An antibody Fv against acetyl-coenzyme A synthetase

The target was acetyl-coenzyme A synthetase from Peptococcaceae, possibly a single domain of the enzyme. Its site spanned helices, strands and loops, mixing hydrophobic and acidic side chains.

Target sequence: MGVCSLRAVQEEMGLIDGRQRDGIVVDRQFVSYFLIESALLEYPGVIEAGAVSDCVDRQDPAESQVLRIFLSLDDSVKVDFEALQEGVKEYIRRKFGFKGPIIVREREKLPMTRSGKIMRTILKEWS

Starting Fv: VH: QVQLQQPGAELVKPGASVKLSCKASGYNFTRSFMHWVKQRPGRGLEWIGRINPRRGTTAYNEKFKSKATLTVDKPSSTAYMALSSLTSADSAVYYCARLANSFYSSDGYWGQGTTLTVSS VL: QAVVTQESALTTSPGETVTLTCRSSTGAVTDMHVPNWVQEKPDHLFTGLIGGTSNRAPGVPARFSGSLIGDKAALTITGGQTEDEAIYFCALQFGLHFVFGGGTKLTVL

Folding the sequences together gives this model.
């Protein structure tokens, strides 16, 4: 049994040629992790954001997607993280229409290269 | 006891560049954005931009994108704003500030400002 | 480009309640705009009063309160005092940017 993958769904949509793109599929449209992260950086209190996803049903990859979000927060944010994470989930659902599970975690810092790029391999290992 | 220390004044000639400093203390410098604000008499406050001190990533008001460059020195907890090709329109008081940028924060800490005078 | 608008001047008396407002050209002001209220006193002394709509900064007197009223952010001074004579700026967050209002000069007579 291999890993659940969105590659075949993306190829059927004409988005790729054999290689999975970094993003999710919502209502037959591709939404990149970069676009999700850019939206998260506009959410009040977020200073770094990283997004990855997986799917849990190999037979239905597009409908079994799980979106995993990692946030680094401004030091002035001194509130219950549970309330913040529910606000972030609602924001993402409204912005992108994603209906699957959204898992939000806080981290002191996100894994980035010296140039400031997200190290996706490390984010996937955190999931 | 958050403190943002800025020099009181800078005098520079037109066409020169200047680098204004803001030394932060009393909080984790790398966990909060640093904002820069311009004040001229009769023109209110203008937001210049902000910097994430951990990564050095910035966002600028488009009006200042070719004028200002924001940087930090993490070891000294100091933020900098470089202003280039100075003219008399750049004469103003410049503040560094922490603004409340979440639903849950009340923090609004301002430096005392640096008065920049561009004069021959 | 968003424009943030405040009353240019208001006059009140000691003991009276006054409300300053902050309007956005883009529509209703919400908590997502993270309204900030900042007081400027003579010699360029800036003090943050309110952040995140209603959160009072440490040491700010309880007579200062922030809220959303209709489509605007509001700063209410309940039982104003002579030392409250100052210029009050609001700032609203739009995405990664902040925009300041023009400031309200409050005179306490």
């Amino acid at each position: 049994m291999g890993v659940c993958s969105l590659r075949a769904v993306q190829e059927e949509m004409g988005l790729i040629d054999g290689r999975q793109r970094d993003g999710i599929v919502v209502d037959r449209q591709f939404v990149s992790y970069f676009l999700i992260e850019s939206a998260l950086l506009e959410y009040p209190g977020v200073i770094e954001a990283g997004a990855v996803s997986d799917c849990v049903d190999r037979q239905d990859p597009a409908e079994s997607q799980v979106l995993r979000i990692f946030l680094s927060l401004d030091d002035s944010v001194k509130v219950d993280f549970e309330a913040l994470q529910e606000g972030v989930k609602e924001y993402i659902r409204r912005k992108f229409g994603f209906k699957g599970p959204i898992i939000v975690r806080e981290r002191e810092k996100l894994p980035m290269t010296r140039s400031g790029k997200i190290m996706r391999t490390i984010l996937k290992e955190w999931s | 006891q958050v403190q943002l220390q800025q020099p009181g004044a800078e005098l520079v000639k037109p066409g020169a560049s200047v680098k204004l400093s803001c030394k932060a203390s009393g909080y984790n410098f790398t966990r909060s954005f640093m904002h820069w604000v311009k004040q001229r008499p009769g023109r209110g406050l203008e937001w210049i931009g902000r910097i994430n001190p951990r990564r050095g990533t910035t966002a600028y008001n488009e009006k200042f994108k070719s004028k200002a460059t924001l940087t930090v020195d993490k070891p000294s907890s100091t933020a900098y704003m470089a202003l280039s090709s100075l003219t008399s329109a750049d004469s103003a008081v410049y503040y560094c500030a922490r603004l409340a940028n979440s639903f849950y924060s009340s923090d609004g800490y301002w430096g005392q400002g640096t008065t920049l005078t561009v004069s021959s | 480009q968003a424009v943030v608008t405040q009353e240019s001047a208001l006059t009140t008396s000691p003991g009276e309640t006054v409300t300053l407002t902050c309007r956005s050209s883009t529509g209703a002001v919400t908590d997502m705009h993270v309204p900030n209220w900042v007081q400027e006193k003579p010699d360029h002394l800036f003090t943050g009063l309110i952040g995140g709509t209603s959160n009072r900064a440490p040491g700010v007197p309880a007579r200062f309160s922030g809220s959303l009223i209709g489509d605007k952010a509001a700063l209410t001074i309940t039982g104003g005092q002579t030392e409250d004579e100052a210029i009050y700026f609001c700032a609203l967050q739009f995405g990664l940017h902040f925009v300041f209002g023009g400031g309200t000069k409050l005179t306490v007579l």

All structures and outcomes here were computed predictions, and none came from an assay. Antibody residues are labelled heavy or light and numbered sequentially along each chain. Each candidate was made from, and compared with, the best design so far, called the baseline.

1. Heavy Thr30 to Gly in CDR-H1 was paired with heavy Asp107 to Phe in CDR-H3. The original residues grazed target Ile47 and Ser76, respectively. Upon these mutations, the complex was predicted to form far less readily, and the baseline stood. No reliable pose emerged, and such faint contacts did not explain the loss.

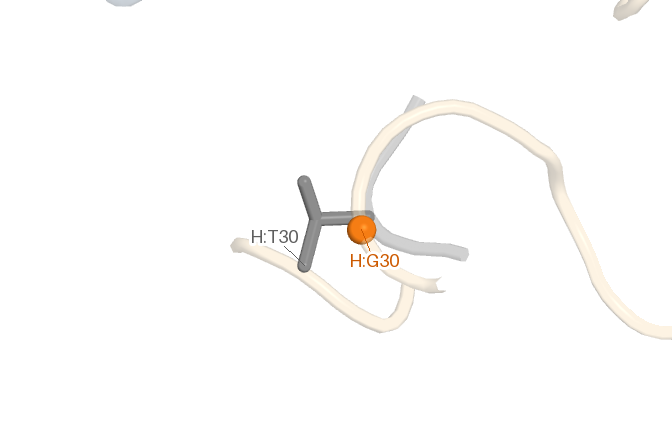
Heavy Thr30 to Gly, overlaid on the baseline pose, with no target residue near enough to draw; close-ups show old side chains gray, new ones orange and target residues blue. Throughout, dashed lines are the polar contacts of just the one model drawn; the description keeps to bonds found in a majority of the models.

2. Heavy Tyr27 to Gly removed a CDR-H1 ring that brushed target Asp75. In a word, the prediction was better, and by a wide margin, so this became the baseline. Glycine made no lasting contact, but heavy Tyr104 gained packing against target Val77. Removing the ring may have let the loops settle differently.

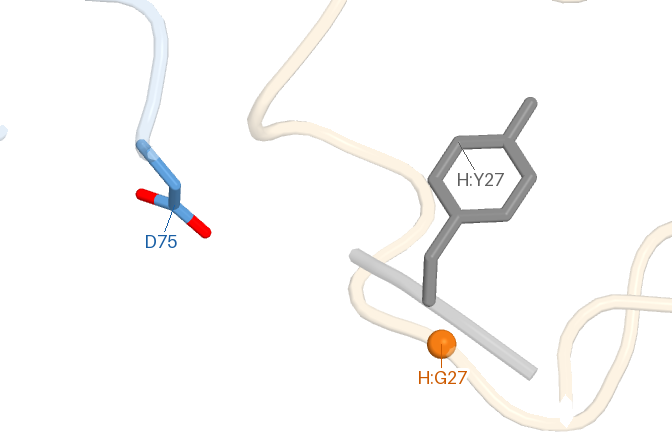
Heavy Tyr27 to Gly beside target Asp75.

3. Heavy Ser102 to Trp replaced a CDR-H3 hydroxyl that hydrogen-bonded to target Ser76. The candidate's predicted affinity sank far below the baseline, and it was dropped. It had no dependable pose, suggesting that the bulky indole was not accommodated in this background.

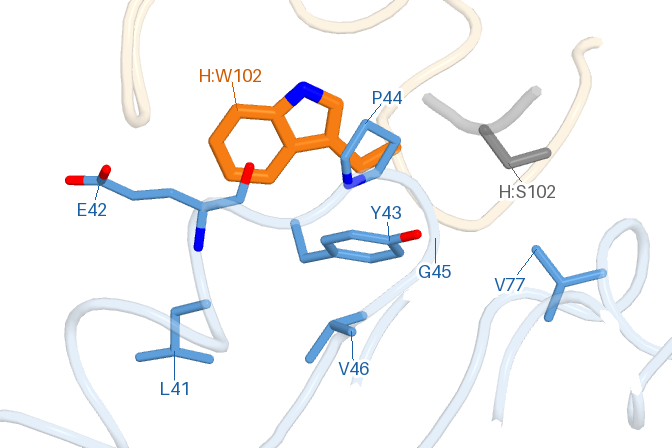
Heavy Ser102 to Trp, overlaid on the baseline pose near target Pro44, Gly45 and Val77.

4. Heavy Arg54 to His came with light Leu96 to Phe. In CDR-H2, the arginine hydrogen-bonded to target Ser72 and the Glu108 backbone and lay against Lys109; in CDR-L3, the leucine packed against target Leu41 and Glu42. The pair was a large predicted regression and was discarded. No pose was trustworthy; histidine's shorter reach or phenylalanine's bulk could have been responsible.

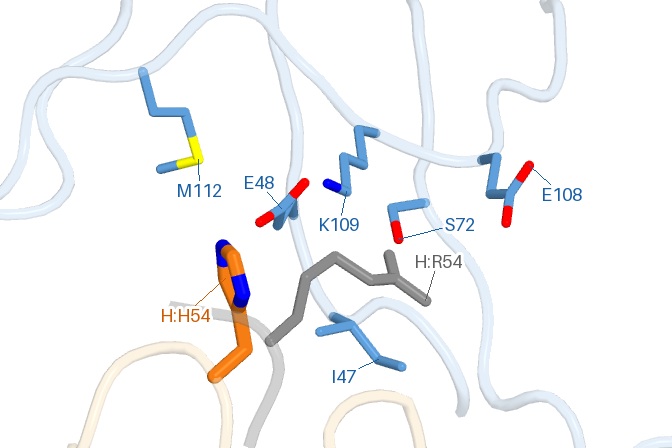
Heavy Arg54 to His near target Ser72, Glu108 and Lys109.

5. Light Met32 to Tyr accompanied light Gly95 to Arg. The CDR-L1 methionine rested on target Tyr43, Pro44 and Tyr91, while the glycine skimmed target Glu42. The modelled complex formed much less readily, leaving the baseline unchanged. The pose was uncertain, perhaps because one or both larger side chains crowded the site.

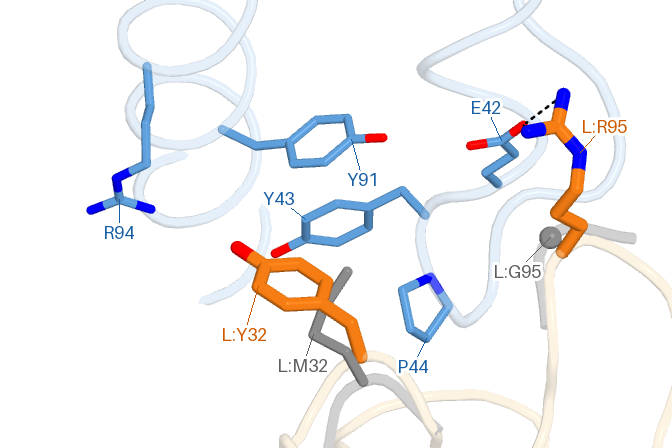
Light Met32 to Tyr and Gly95 to Arg near target Glu42, Tyr43, Pro44 and Tyr91.

6. Heavy Arg54 to Gly and heavy Tyr104 to Thr shortened two side chains. The arginine engaged target Ser72, Glu108 and Lys109, and the tyrosine covered target Ser76, Val77 and Val79. The computed verdict was far worse, and neither was kept. No convincing pose remained, plausibly because two loops gave up contact surface at once.

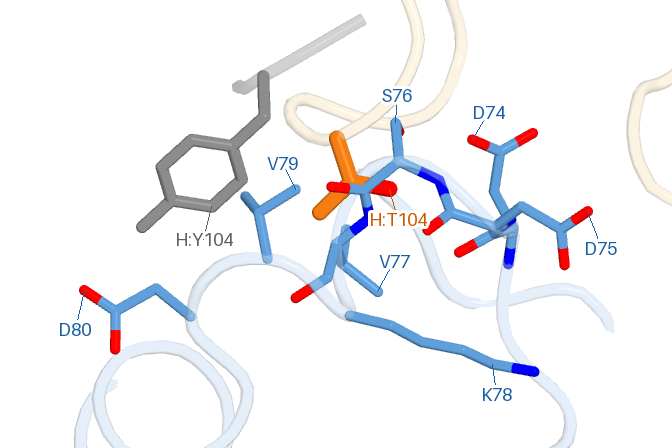
Heavy Tyr104 to Thr, overlaid on the baseline pose near target Ser76, Val77 and Val79.

7. Light Val34 to Ala was combined with light Ser54 to Thr. The valine packed against target Pro44, while the CDR-L2 serine had no persistent contact. Predicted affinity fell well below the baseline, which was retained. The candidate could not be placed reliably; lost packing on the proline was a possible cause.

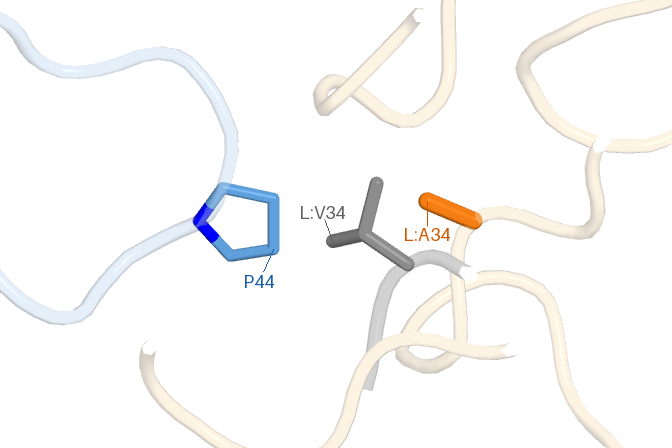
Light Val34 to Ala beside target Pro44.

8. Heavy Arg54 to Lys was joined by heavy Ser102 to Trp. The arginine hydrogen-bonded to target Ser72 and the Glu108 backbone, and the serine to target Ser76. This was a steep predicted regression, without a credible pose, and was set aside. Since the tryptophan alone had already fared badly on this baseline, little could be learned about lysine.

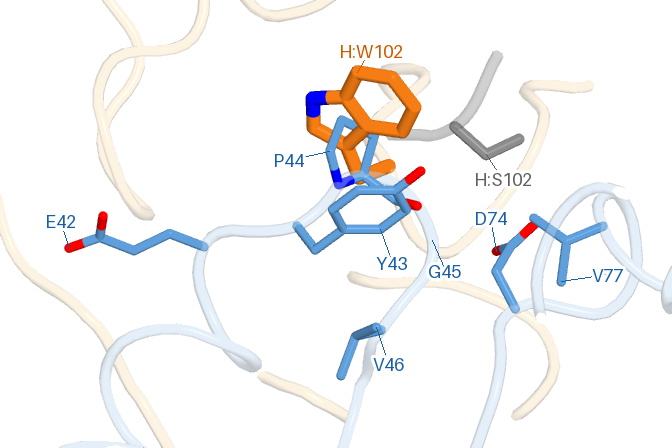
Heavy Ser102 to Trp, overlaid on the baseline pose near target Pro44, Asp74 and Val77.

9. Heavy Asn52 to Leu and heavy Thr57 to Gln both lay in CDR-H2. The asparagine grazed target Ile47 and Glu48, and the threonine made no consistent contact. The complex was predicted to form more readily, and the pair entered the baseline. Leucine packed against Ile47, and glutamine just reached Ile47 and Glu48. Heavy Arg54 gained a salt bridge to target Glu48, and heavy Arg31 a hydrogen bond to the target Leu73 backbone. An aliphatic partner probably suited Ile47, although neither mutation was tested alone.

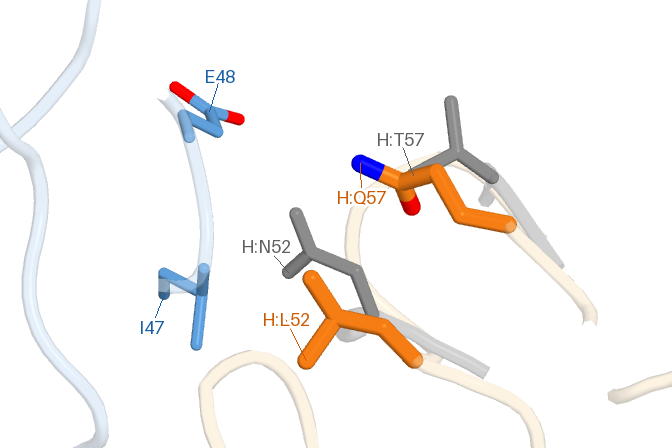
Heavy Asn52 to Leu and Thr57 to Gln beside target Ile47 and Glu48.

10. Heavy Phe33 to Leu came with heavy Ser105 to Lys. The CDR-H1 ring packed against target Ile47, and the serine brushed target Ser76. The prediction was much worse, and both were rejected. Lysine packed against Ser76, but leucine left Ile47 and only skimmed target Asp74. The lost hydrophobic contact may have outweighed the gain.

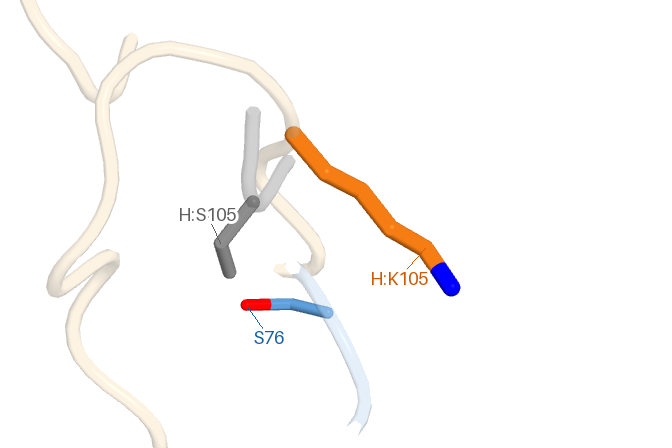
Heavy Ser105 to Lys beside target Ser76.

11. Heavy Leu52 to Ile was paired with heavy Phe103 to Glu. The leucine contacted target Ile47, and the CDR-H3 ring lay on target Tyr43 and Pro44. Predicted affinity sank below the baseline, which stayed. Isoleucine preserved its contact, but glutamate found no stable partner, and light Leu96 lost target Leu41. A carboxylate probably suited the target's two rings poorly.

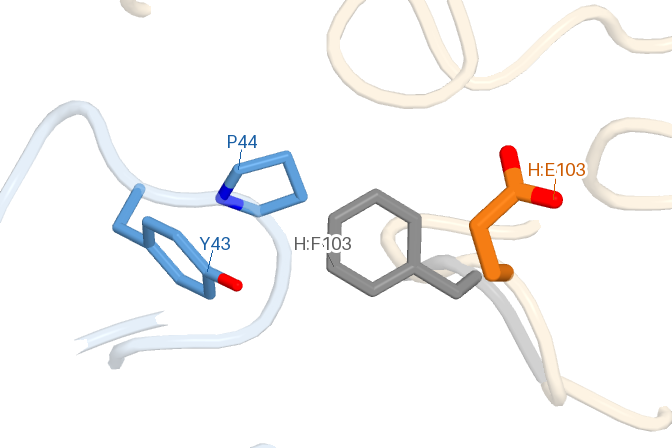
Heavy Phe103 to Glu near target Tyr43 and Pro44.

12. Heavy Phe103 to Leu exchanged the ring on target Tyr43 and Pro44 for a branched chain. It was a predicted regression and was not adopted. Leucine only grazed Tyr43, and contacts gained elsewhere with target Asp75 and Ser76 did not compensate. Hydrophobicity alone seemed insufficient without a broad aromatic face.

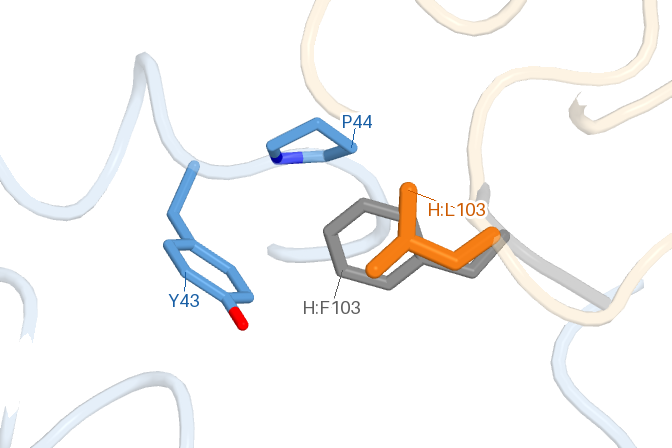
Heavy Phe103 to Leu near target Tyr43 and Pro44.

13. Heavy Tyr104 to Arg replaced a ring that packed against target Val77. The modelled complex formed less readily, so tyrosine stayed. Arginine lay against target Lys78 instead, apparently trading a hydrophobic contact for a neighbor of like charge.

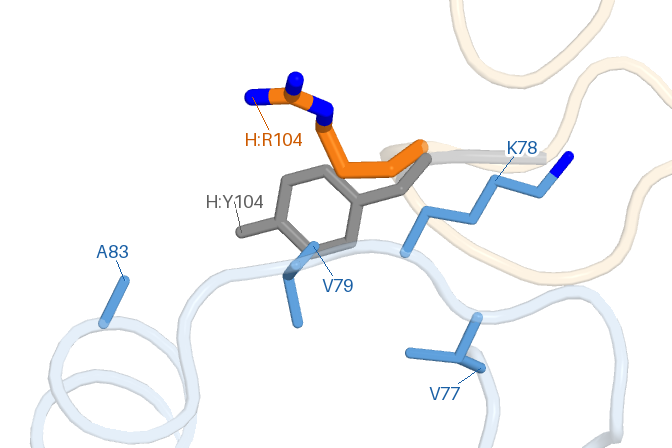
Heavy Tyr104 to Arg near target Val77 and Lys78.

14. Heavy Asn101 to Arg accompanied light Val34 to Ala. The asparagine hydrogen-bonded to target Asp74 and, backbone to backbone, to Gly45; the valine sat on target Pro44. The computed outcome was far worse, and the baseline held. Arginine kept the Gly45 bond but exchanged Asp74 for the target Val46 backbone, while alanine scarcely reached Pro44. Either change may have loosened the fit.

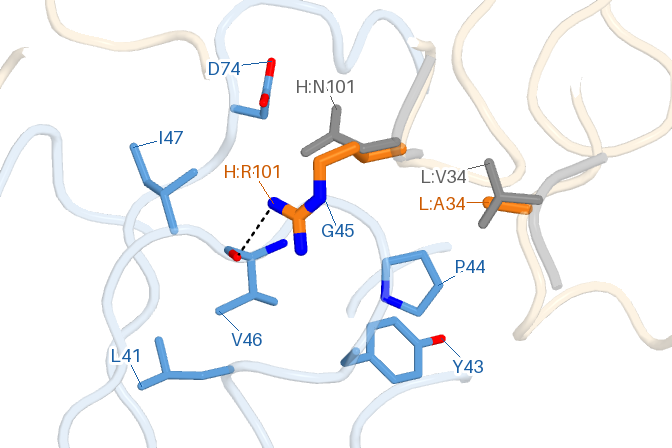
Heavy Asn101 to Arg and light Val34 to Ala near target Pro44, Gly45, Val46 and Asp74.

15. Heavy Phe103 to Met was combined with light Leu96 to Arg. The ring covered target Tyr43 and Pro44, and the leucine target Leu41 and Glu42. Predicted affinity dropped far below the baseline, and neither was retained. Methionine touched its partners only lightly, and arginine brushed Leu41 without pairing with Glu42. Weaker packing at both positions was the likely explanation.

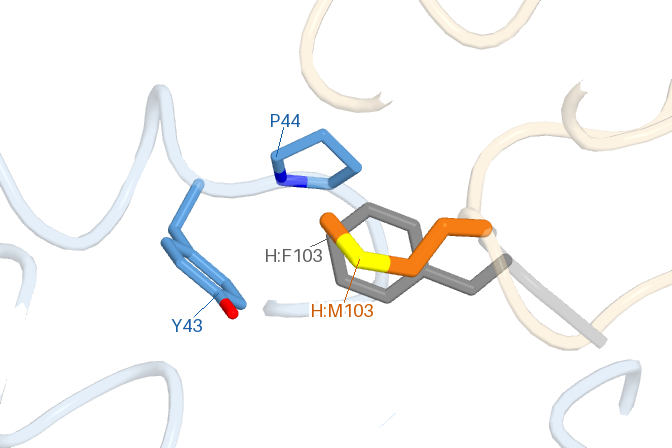
Heavy Phe103 to Met near target Tyr43 and Pro44.

16. Heavy Leu52 to Val came with heavy Ser102 to Trp. The leucine packed against target Ile47, while the serine now only skimmed target Pro44, Gly45, Ser76 and Val77. The pair was a predicted improvement and became the baseline. Valine held Ile47, and tryptophan packed against target Pro44, Val77, Asp80 and Leu84, also hydrogen-bonding to Asp80. Heavy Arg31 gained a salt bridge to target Glu106, while heavy Arg54 lost its bridge to Glu48. Given tryptophan's earlier results, the mutations at heavy 52 and 57 may have shifted the pose enough to admit it.

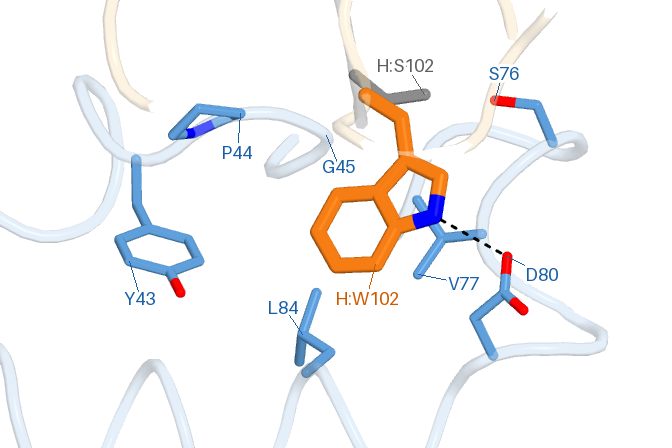
Heavy Ser102 to Trp among target Pro44, Val77, Asp80 and Leu84.

17. Heavy Phe33 to Leu was paired with light Met32 to Asn. The ring contacted target Ile47 and Asp74, and the methionine target Tyr43, Pro44 and Tyr91. The complex was predicted to form far less readily, and the baseline stood. No secure pose was found, perhaps because both mutations reduced nonpolar packing.

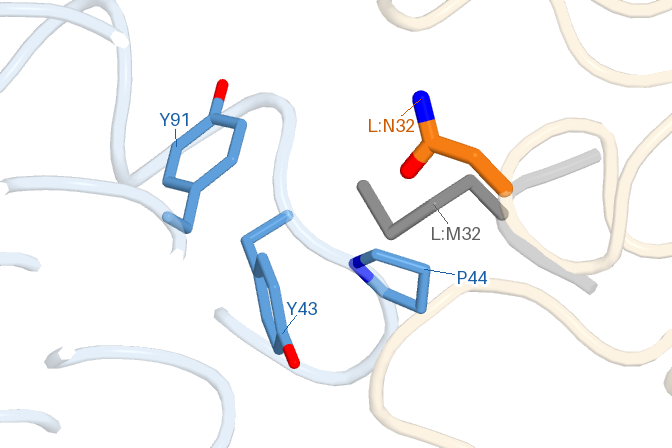
Light Met32 to Asn, overlaid on the baseline pose near target Tyr43, Pro44 and Tyr91.

Candidate 16 was the best overall, with a confidently modelled interface and predicted binding far better than the start. It carried heavy Tyr27 to Gly, Asn52 to Val, Thr57 to Gln and Ser102 to Trp.

Final Fv: VH: QVQLQQPGAELVKPGASVKLSCKASGGNFTRSFMHWVKQRPGRGLEWIGRIVPRRGQTAYNEKFKSKATLTVDKPSSTAYMALSSLTSADSAVYYCARLANWFYSSDGYWGQGTTLTVSS VL: QAVVTQESALTTSPGETVTLTCRSSTGAVTDMHVPNWVQEKPDHLFTGLIGGTSNRAPGVPARFSGSLIGDKAALTITGGQTEDEAIYFCALQFGLHFVFGGGTKLTVL

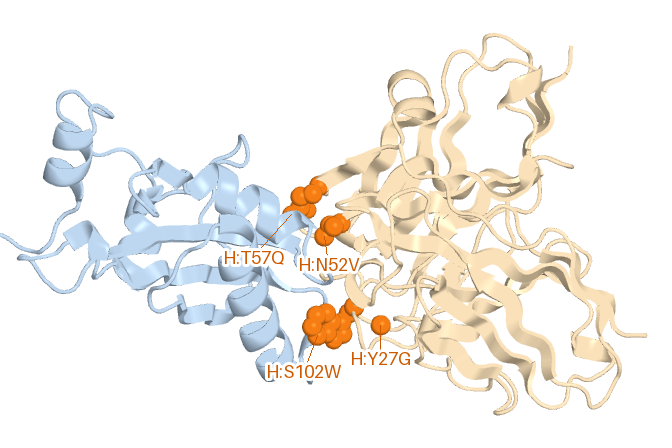
The final complex, with the target pale blue, the binder pale orange and side chains differing from the start as orange spheres.

The predictions favored nonpolar cover for two target patches. The surface from Leu41 to Pro44, with Tyr91, took an aromatic ring at heavy 103 and aliphatic chains at light 32, 34 and 96. Ile47 took heavy Phe33 and an aliphatic residue at heavy 52. Tryptophan at heavy 102 bridged target Pro44, Val77, Asp80 and Leu84, but was favored only alongside heavy Val52 and Gln57.

Polar contacts completed the modelled interface. Heavy Arg31, Arg54 and Arg55 paired with target Glu106, Glu108 and Glu48, respectively, while heavy Gln57 bonded to Glu48 and the heavy Asn101 backbone to target Gly45.

Single mutations favored glycine over tyrosine at heavy 27 and argued against leucine at heavy 103 or arginine at heavy 104. Less directly, paired mutations argued against replacing heavy Arg54, shrinking heavy Phe33 or light Val34, or putting charged or polar side chains against the target's Leu41 to Pro44 patch.